Mutating a nanobody against a TF-B3 domain-containing protein

The starting design is a nanobody (VHH) of 112 residues that sits against its target using all three CDR loops and part of its framework. The target is a TF-B3 domain-containing protein from Saliceae, possibly a single domain of it. All structures and binding effects here are computed, not measured. Numbering runs sequentially along each chain rather than following an antibody scheme.

Target sequence: MEIELVNKKLTTTDIKSCLVYPTANLRAFQMVQGENAIRFNARDPTGRVWEFKLCTRNHGRYKKPVIRGDWLDYVREKGLTVNDSIILTMVADAENGGSYNIRVEPNTELAI

Starting design: EVQLVESGGGLVQAGGSLRLSCVASGISIDGNLMAWYRQPPGNERDWVATILGDRIYYADSVKGRFTVSRDNAKNTLYLQMNSLEPEDTATYYCWDYYGRIWGQGTLVTVSS

Folding the sequences together gives this model.
């Protein structure tokens, strides 16, 4: 029941500024009334919790979601560079609500 | 306030089909993270399926037999159940991640 929110190869913008978030998955977050941002915690495989901030901002007439907060600290801590991949997931659990996980994926084109 | 109302349950013979509805009020379900759960008599509530945007995830026990869809104009989530088996007998619940709210459930009984 793990839901994939981001699975992407990182770009220069992602590494230097903020993680671009897919608009199609915006409904995995409940935006706070009157605000363009929501904080959420994601756990990495070492058990460390990172506080990210999902932000919307107008780019012309449309919102373009990005992840900020601890994101650049995460990039630095994990030594991420362009073309490294990250996977952000959510476990939707009716008992506990949602929980978020983030991991680095090495270059892993799976053989079929 | 958010309300979810399930309907469409009933008695059906094994091999039959049934379509459940979950009508939402107080929120738009367009793109929302929502799920179907079921509780067999005398047992714990089990996960059936989850939808986020266009992506749908199914429990292994229902894959290929059950289909989730949504109708944004009617603000309604559907569960099409085909090839029903006696073990599908349960009360079926709709769950919304945003409101952390359950519907009251609709009973499906599959006779052999």
């Amino acid at each position: 029941m793990e839901i994939e929110l981001v699975n992407k190869k990182l770009t220069t913008t992602d590494i230097k500024s903020c993680l671009v978030y897919p608009t199609a998955n915006l409904r995995a977050f409940q935006m706070v009334q009157g605000e363009n941002a929501i904080r959420f915690n994601a756990r990495d495989p070492t058990g460390r919790v990172w506080e990210f901030k999902l932000c919307t901002r107008n780019h012309g007439r449309y919102k373009k979601p990005v992840i900020r907060g601890d994101w650049l600290d995460y990039v630095r801590e994990k030594g991420l560079t362009v073309n490294d991949s990250i996977i952000l997931t959510m476990v939707a659990d009716a008992e506990n609500g949602g929980s978020y996980n983030i991991r680095v994926e090495p270059n892993t084109e799976l053989a079929i | 306030e958010v309300q979810l109302v399930e309907s469409g349950g009933g008695l059906v013979q094994a091999g039959g089909s049934l379509r459940l509805s979950c009508v939402a009020s107080g929120i738009s379900i367009d793109g929302n993270l929502m799920a179907w759960y079921r509780q067999p008599p005398g047992n714990e509530r089990d996960w059936v399926a989850t939808i986020l945007g266009d992506r749908i995830y199914y429990a292994d026990s229902v894959k290929g037999r059950f289909t989730v869809s949504r109708d944004n104009a009617k603000n309604t989530l559907y569960l099409q159940m085909n090839s029903l088996e006696p073990e599908d007998t349960a009360t079926y619940y709709c769950w919304d991640y945003y409101g952390r709210i359950w519907g009251q459930g609709t009973l499906v009984t599959v006779s052999s």

In CDR1, binder Asn32 hydrogen-bonds to target Arg27, and Leu33 rests on target Ile3, Met90 and Ala92. In CDR2, Leu52 lies against target Asn25 and Arg27, Arg55 hydrogen-bonds to target Glu4 and Asn25, and Tyr57 covers target Ile3. In CDR3, Trp95 spans target Ala92 to Ala94, Tyr97 reaches target Met90, Gly97, Gly98 and Tyr100, and Tyr98 meets target Gln30. From the framework, Tyr37 and Trp102 touch target Ala94, and Trp47 touches target Met1. Each step mutates the parent sequence, meaning the best design up to that point.

Step 1 is D30W in CDR1, where binder Asp30 only grazes target Arg27. The predicted affinity with D30W falls far below that of the parent sequence, and the mutation is dropped. The variant cannot be placed reliably on the target, so contacts offer no explanation. A bulky indole may be hard to accommodate at this edge.

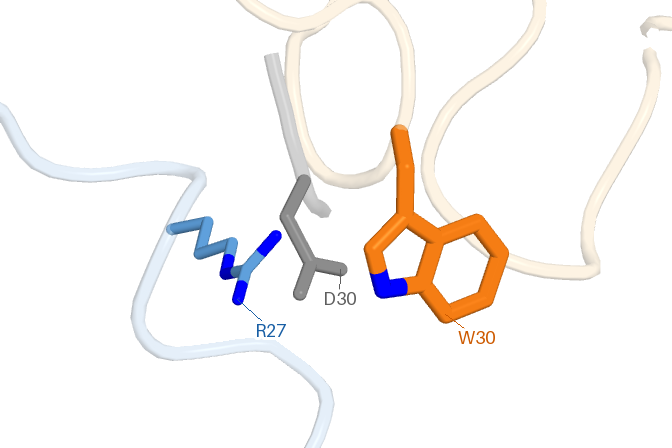
D30W beside target Arg27, with the old side chain gray, the new one orange and the target blue. Throughout, dashed lines are the polar contacts of just the one model drawn; the discussion ignores those that don't recur across predictions.

Step 2, G53R, changes a CDR2 glycine that has no consistent contact with the target. The prediction is that G53R weakens binding, so Gly53 stays. No dependable pose emerges. The loop may need the backbone freedom of glycine, or it may lack room for a long, charged side chain.

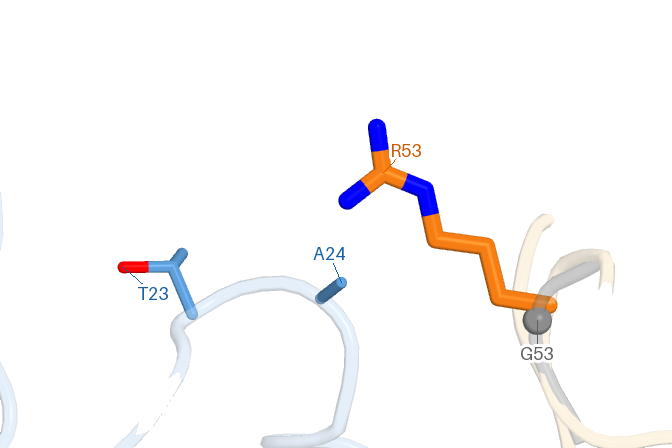
G53R with target Thr23 and Ala24.

Step 3 is G31H, at a CDR1 glycine that brushes target Arg27. If the binder takes on G31H, its modelled engagement with the target is about the same, and the parent sequence stands. His31 also just brushes Arg27, which suggests that the ring adds little useful surface.

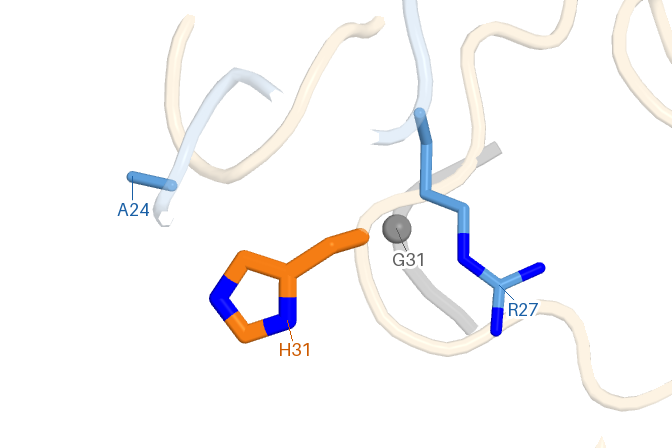
G31H with target Ala24 and Arg27.

Step 4, R55I, replaces the CDR2 arginine that hydrogen-bonds to target Asn25 and the backbone of target Glu4. With R55I, the binder is expected to bind less avidly, and the mutation is set aside. Its binding geometry is uncertain. A branched hydrocarbon side chain plausibly suits these polar partners poorly, since it cannot hydrogen-bond to them.

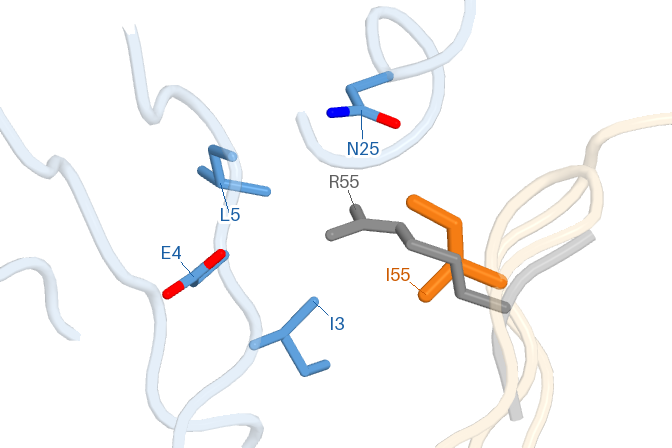
R55I with target Ile3, Glu4, Leu5 and Asn25.

Step 5, D30S, returns to binder Asp30 and its glancing contact with target Arg27. In the model, D30S leaves affinity essentially unchanged, and it is not adopted. Ser30 touches Arg27 just as lightly. The negative charge therefore seems dispensable, and the trouble with tryptophan more likely comes from its bulk or hydrophobicity.

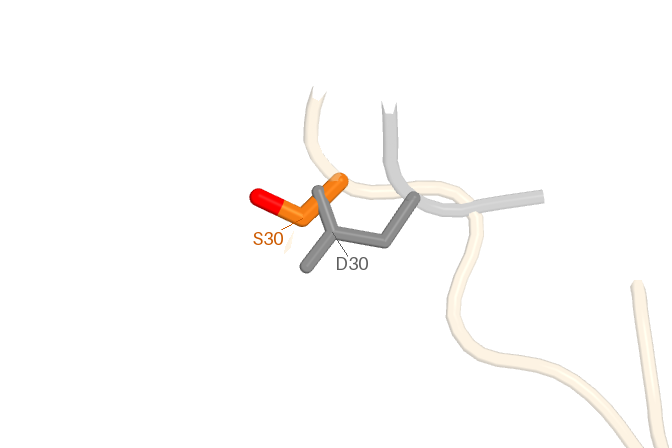
D30S, with no target residue near enough to be drawn.

Step 6 is N32L, at the CDR1 asparagine that hydrogen-bonds to target Arg27. The computed affinity with N32L roughly equals that of the parent sequence, which is retained. Leu32 leans against Arg27, and the backbone of binder Ser28 picks up a hydrogen bond to that arginine. Binder Tyr97 gains contact with target Ala92, while binder Leu33 loses target Ile3 and Ala92. These gains and losses appear to cancel.

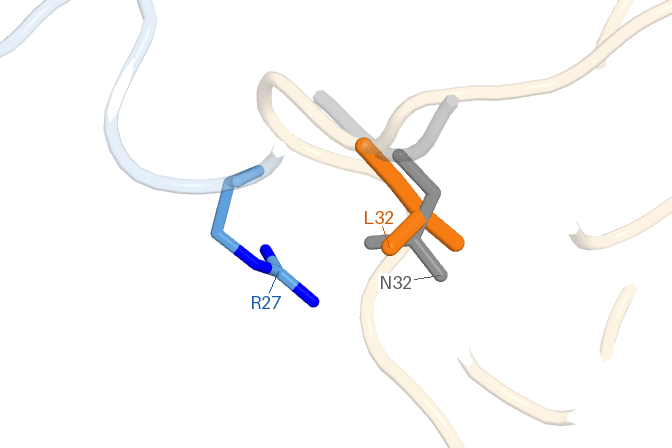
N32L with target Arg27.

Step 7 is Y97I in CDR3. Binder Tyr97 lies across target Met90, Gly97 and Gly98 and hydrogen-bonds to target Tyr100. As predicted, binding is greatly weakened by Y97I, and the mutation is discarded. The variant has no trustworthy pose. Isoleucine is shorter, branches close to the backbone and has no polar tip, so it probably cannot reach the same partners.

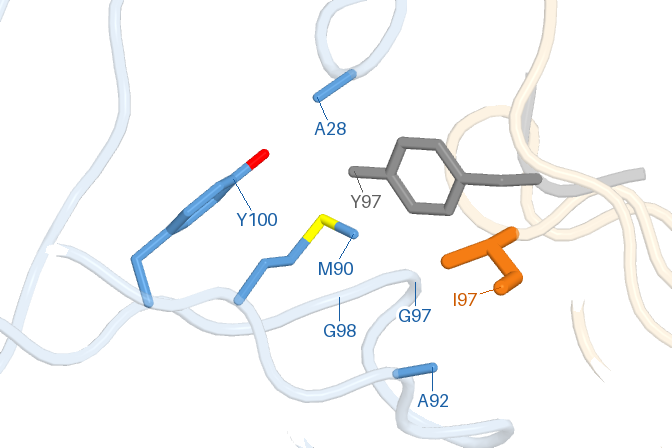
Y97I with target Ala28, Met90, Ala92, Gly97, Gly98 and Tyr100.

Step 8, N32R, again replaces binder Asn32, the hydrogen-bond partner of target Arg27. If the binder takes on N32R, its engagement is expected to be preserved, and the parent sequence stays. Arg32 puts a positive charge near that of Arg27, and contact with target Ala92 passes from binder Leu33 to Tyr97. The like charges carry no evident cost, perhaps because both side chains are flexible and screened by water.

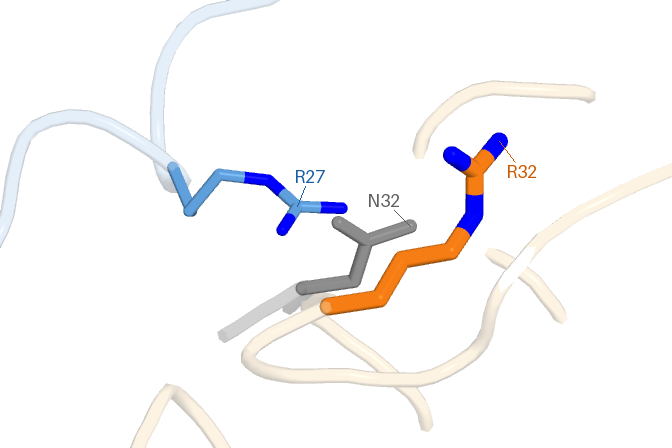
N32R with target Arg27.

Step 9 is R55N, at the binder arginine that links the backbone of target Glu4 with target Asn25. With R55N, the binder is predicted to bind much as before, and the mutation is not kept. Asn55 only skims Asn25. The arginine's hydrogen bonds thus look inessential, and the contrast with isoleucine suggests that polarity matters more here than length or charge.

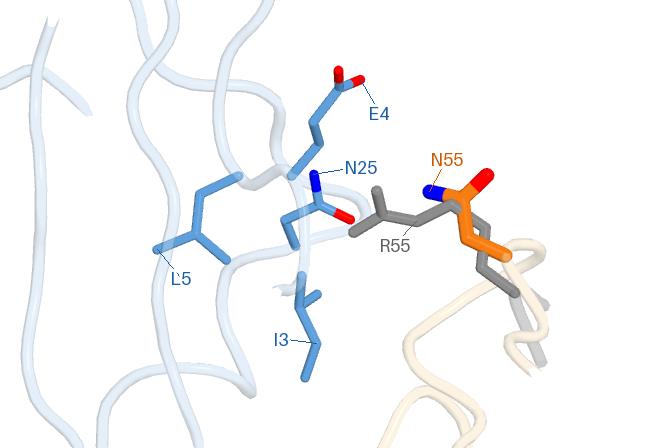
R55N with target Ile3, Glu4, Leu5 and Asn25.

Step 10, R100G, removes a CDR3 side chain that makes marginal contact with target Gly97. R100G raises the computed affinity and joins the parent sequence. Binder Gly100 has only a faint contact with target Gln30, which does not explain the gain. Glycine may let CDR3 settle into a more favorable shape.

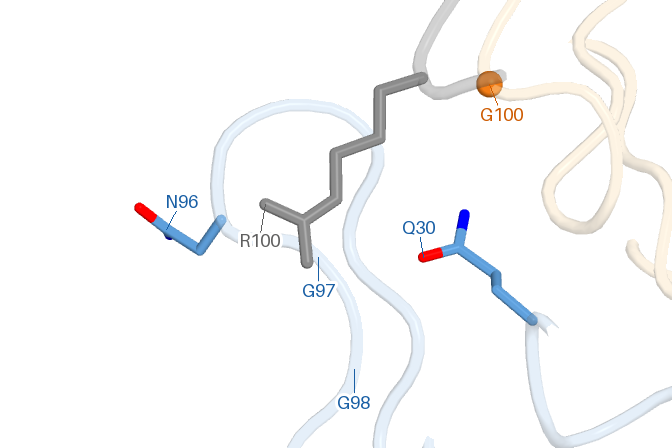
R100G with target Gln30, Asn96, Gly97 and Gly98.

Step 11 is Y97T. In the new parent sequence, binder Tyr97 contacts target Ala28, Gln30, Met90, Gly97 and Gly98, and its backbone hydrogen-bonds to Gln30. The affinity predicted for Y97T trails that of the parent sequence by a wide margin, so the mutation is dropped. No clear binding mode is found. Like isoleucine, threonine is beta-branched and probably too short, and its hydroxyl does not appear to compensate.

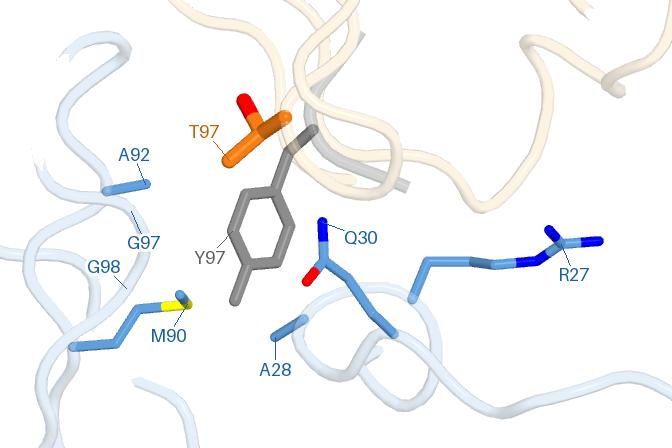
Y97T laid onto the parent pose, with target Arg27, Ala28, Gln30, Met90, Ala92, Gly97 and Gly98.

Step 12, G31Q, revisits binder Gly31, still at the fringe of target Arg27. In the prediction, G31Q weakens binding, and glycine is retained. The variant's placement is unreliable, and the cause is unclear. Histidine is tolerated here in the earlier parent sequence, so a strict need for glycine is unlikely. Either the particular side chain or the changed background could matter.

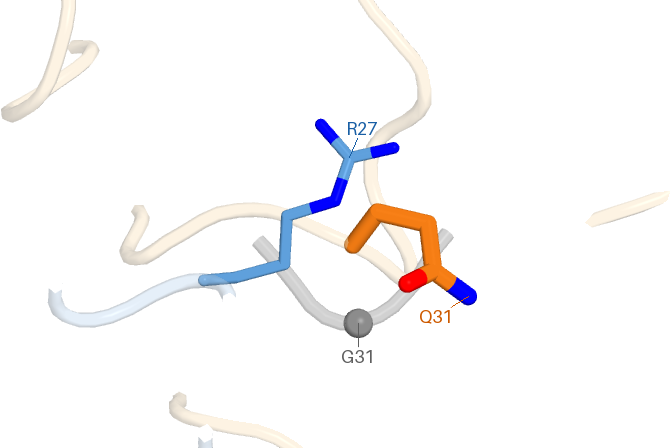
G31Q laid onto the parent pose, with target Arg27.

Step 13 is G99Y, at a CDR3 glycine with no lasting target contact. If the binder takes on G99Y, its engagement is predicted to be greatly enhanced, and the mutation is carried forward with R100G. Tyr99 lies against target Met31. Binder Tyr98 now does too, and its earlier hydrogen bond to the Met31 backbone gives way to one between the two backbones. Binder Leu52 also gains target Ala28. Methionine pairs well with aromatic rings, so covering it likely extends the hydrophobic interface and steadies the loop.

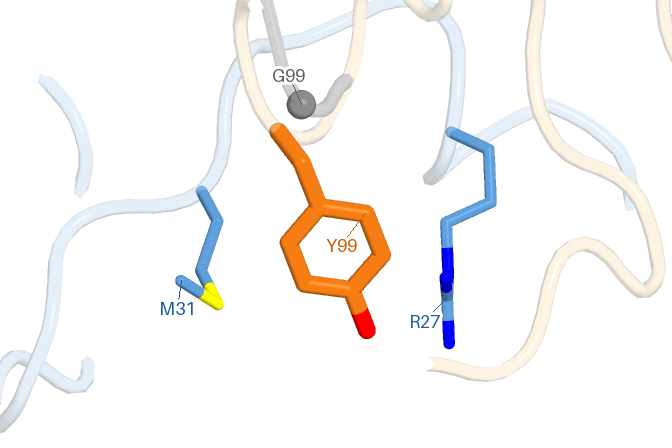
G99Y with target Arg27 and Met31.

Step 14, L33Q, alters the CDR1 leucine nestled among target Ile3, Met90 and Ala92. With L33Q, the binder is expected to bind far less avidly, so Leu33 stays. The model yields no convincing complex. The likely problem is that an amide on this nonpolar patch would shed water without finding hydrogen-bond partners in return.

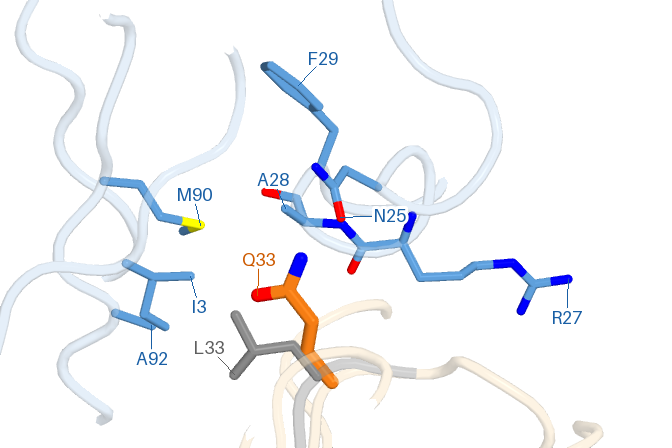
L33Q laid onto the parent pose, with target Ile3, Asn25, Arg27, Ala28, Phe29, Met90 and Ala92.

Step 15 is Y98D. Binder Tyr98 presses against target Arg27, Gln30 and Met31 and shares a backbone hydrogen bond with Met31. Y98D sharply lowers the modelled affinity and is rejected. Asp98 forms a salt bridge with Arg27 and a hydrogen bond to the Met31 backbone, but the ring's packing is gone, and binder Tyr99 loses Met31 too. An ion pair apparently cannot replace the surface that the two tyrosines cover together.

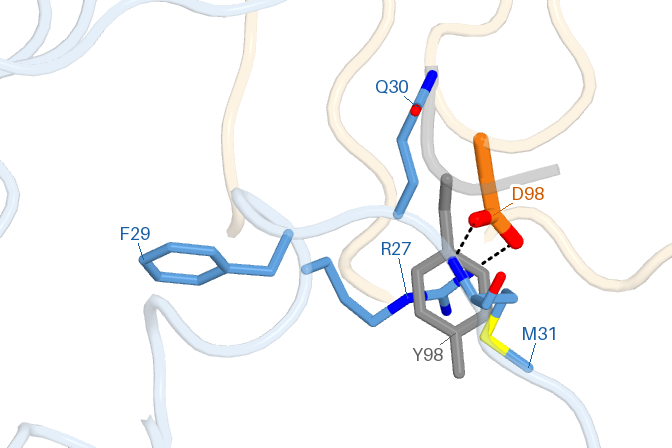
Y98D with target Arg27, Phe29, Gln30 and Met31.

Step 16 is Y97K. Binder Tyr97 now touches target Ala28, Phe29, Gln30, Met90, Gly97 and Gly98, and it hydrogen-bonds to target Tyr100 and, through its backbone, to Gln30. The predicted affinity with Y97K exceeds that of the parent sequence, and the mutation is added to G99Y and R100G. Lys97 keeps a hydrogen bond to Tyr100, runs alongside Ala28 and hydrogen-bonds to the Ala28 backbone. Binder Leu33 gains a backbone-to-backbone hydrogen bond with target Arg27 but loses target Ala92. Binder Tyr37 trades packing on target Ala94 for packing and a hydrogen bond with target Asp93, and binder Leu52 leaves Arg27. Lysine plausibly offers what isoleucine and threonine lack, a long reach ending in a hydrogen-bond donor, and the surrounding rearrangement may also contribute.

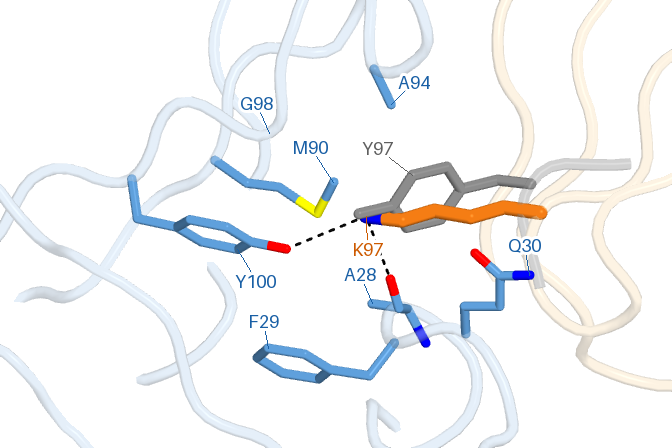
Y97K with target Ala28, Phe29, Gln30, Met90, Ala94, Gly98 and Tyr100.

Step 17 is N32F, where binder Asn32 still hydrogen-bonds to target Arg27. The computed effect of N32F is much weaker binding, and asparagine is kept. Phe32 rests on Arg27, but binder Leu33 loses its backbone bond to that residue, and binder Leu52 loses target Ala28. Binder Lys97 gives up its hydrogen bond to Ala28, gaining one to the backbone of target Ala94 and contact with target Phe29. The rigid ring may displace its neighbors more than leucine or arginine does, although those were tried in an earlier parent sequence.

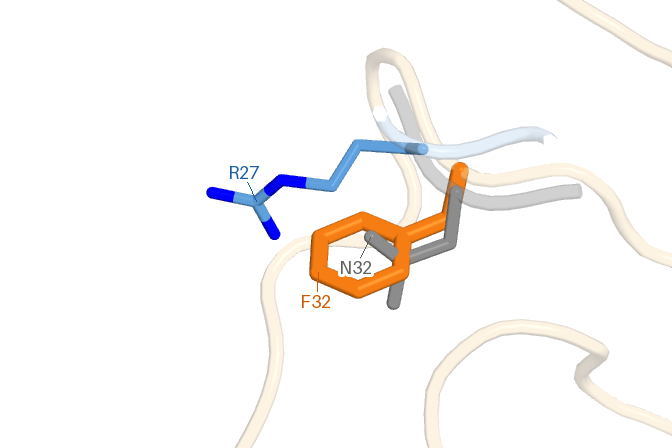
N32F with target Arg27.

Step 18, W95N, replaces the CDR3 tryptophan that now covers target Ala94 and Glu95. If the binder takes on W95N, its engagement is expected to be severely impaired, and the mutation is dropped. No reliable pose is available. A small amide presumably cannot stand in for the broad face of an indole against this target loop.

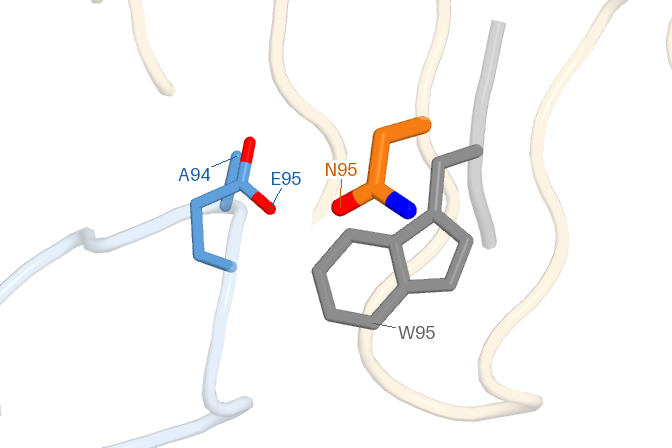
W95N with target Ala94 and Glu95.

The best design overall is Y97K+G99Y+R100G. It is predicted to bind far better than the starting design, and its interface is modelled with confidence.

Final design: EVQLVESGGGLVQAGGSLRLSCVASGISIDGNLMAWYRQPPGNERDWVATILGDRIYYADSVKGRFTVSRDNAKNTLYLQMNSLEPEDTATYYCWDKYYGIWGQGTLVTVSS

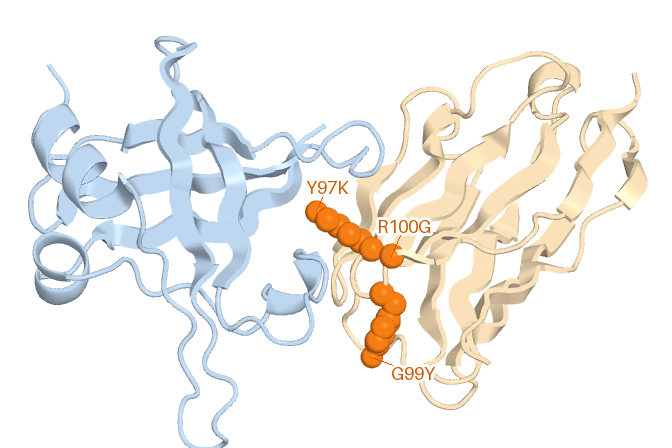
The whole final complex, with the target pale blue, the binder pale orange and the side chains that differ from the start as orange spheres.

The predictions favor a binder that holds two stretches of this target, Arg27 to Met31 and Met90 to Glu95. On the binder, that means a hydrophobic Leu33 against target Ala28 and Met90, a large aromatic Trp95 over target Ala94 and Glu95, and aromatic rings at positions 98 and 99 around target Met31. Binder position 97 does best with a long side chain that can hydrogen-bond to target Tyr100, with lysine ahead of tyrosine, and binder position 100 does better with glycine than with arginine. Binder Tyr37, Trp47, Thr50, Tyr57 and Trp102 also line the target loop from Ala92 to Glu95, though no mutation tests their importance.

Elsewhere in the binder, the predictions favor a small polar residue at position 30 and a polar one at 55, and they give no reason to replace Gly31, Asn32 or Gly53. They argue against large aromatics at 30 or 32, glutamine at 31, arginine at 53, isoleucine at 55 and short beta-branched residues at 97. They also strongly disfavor trading the packing at 33, 95 or 98 for an amide or acid, even where the exchange brings a salt bridge to target Arg27.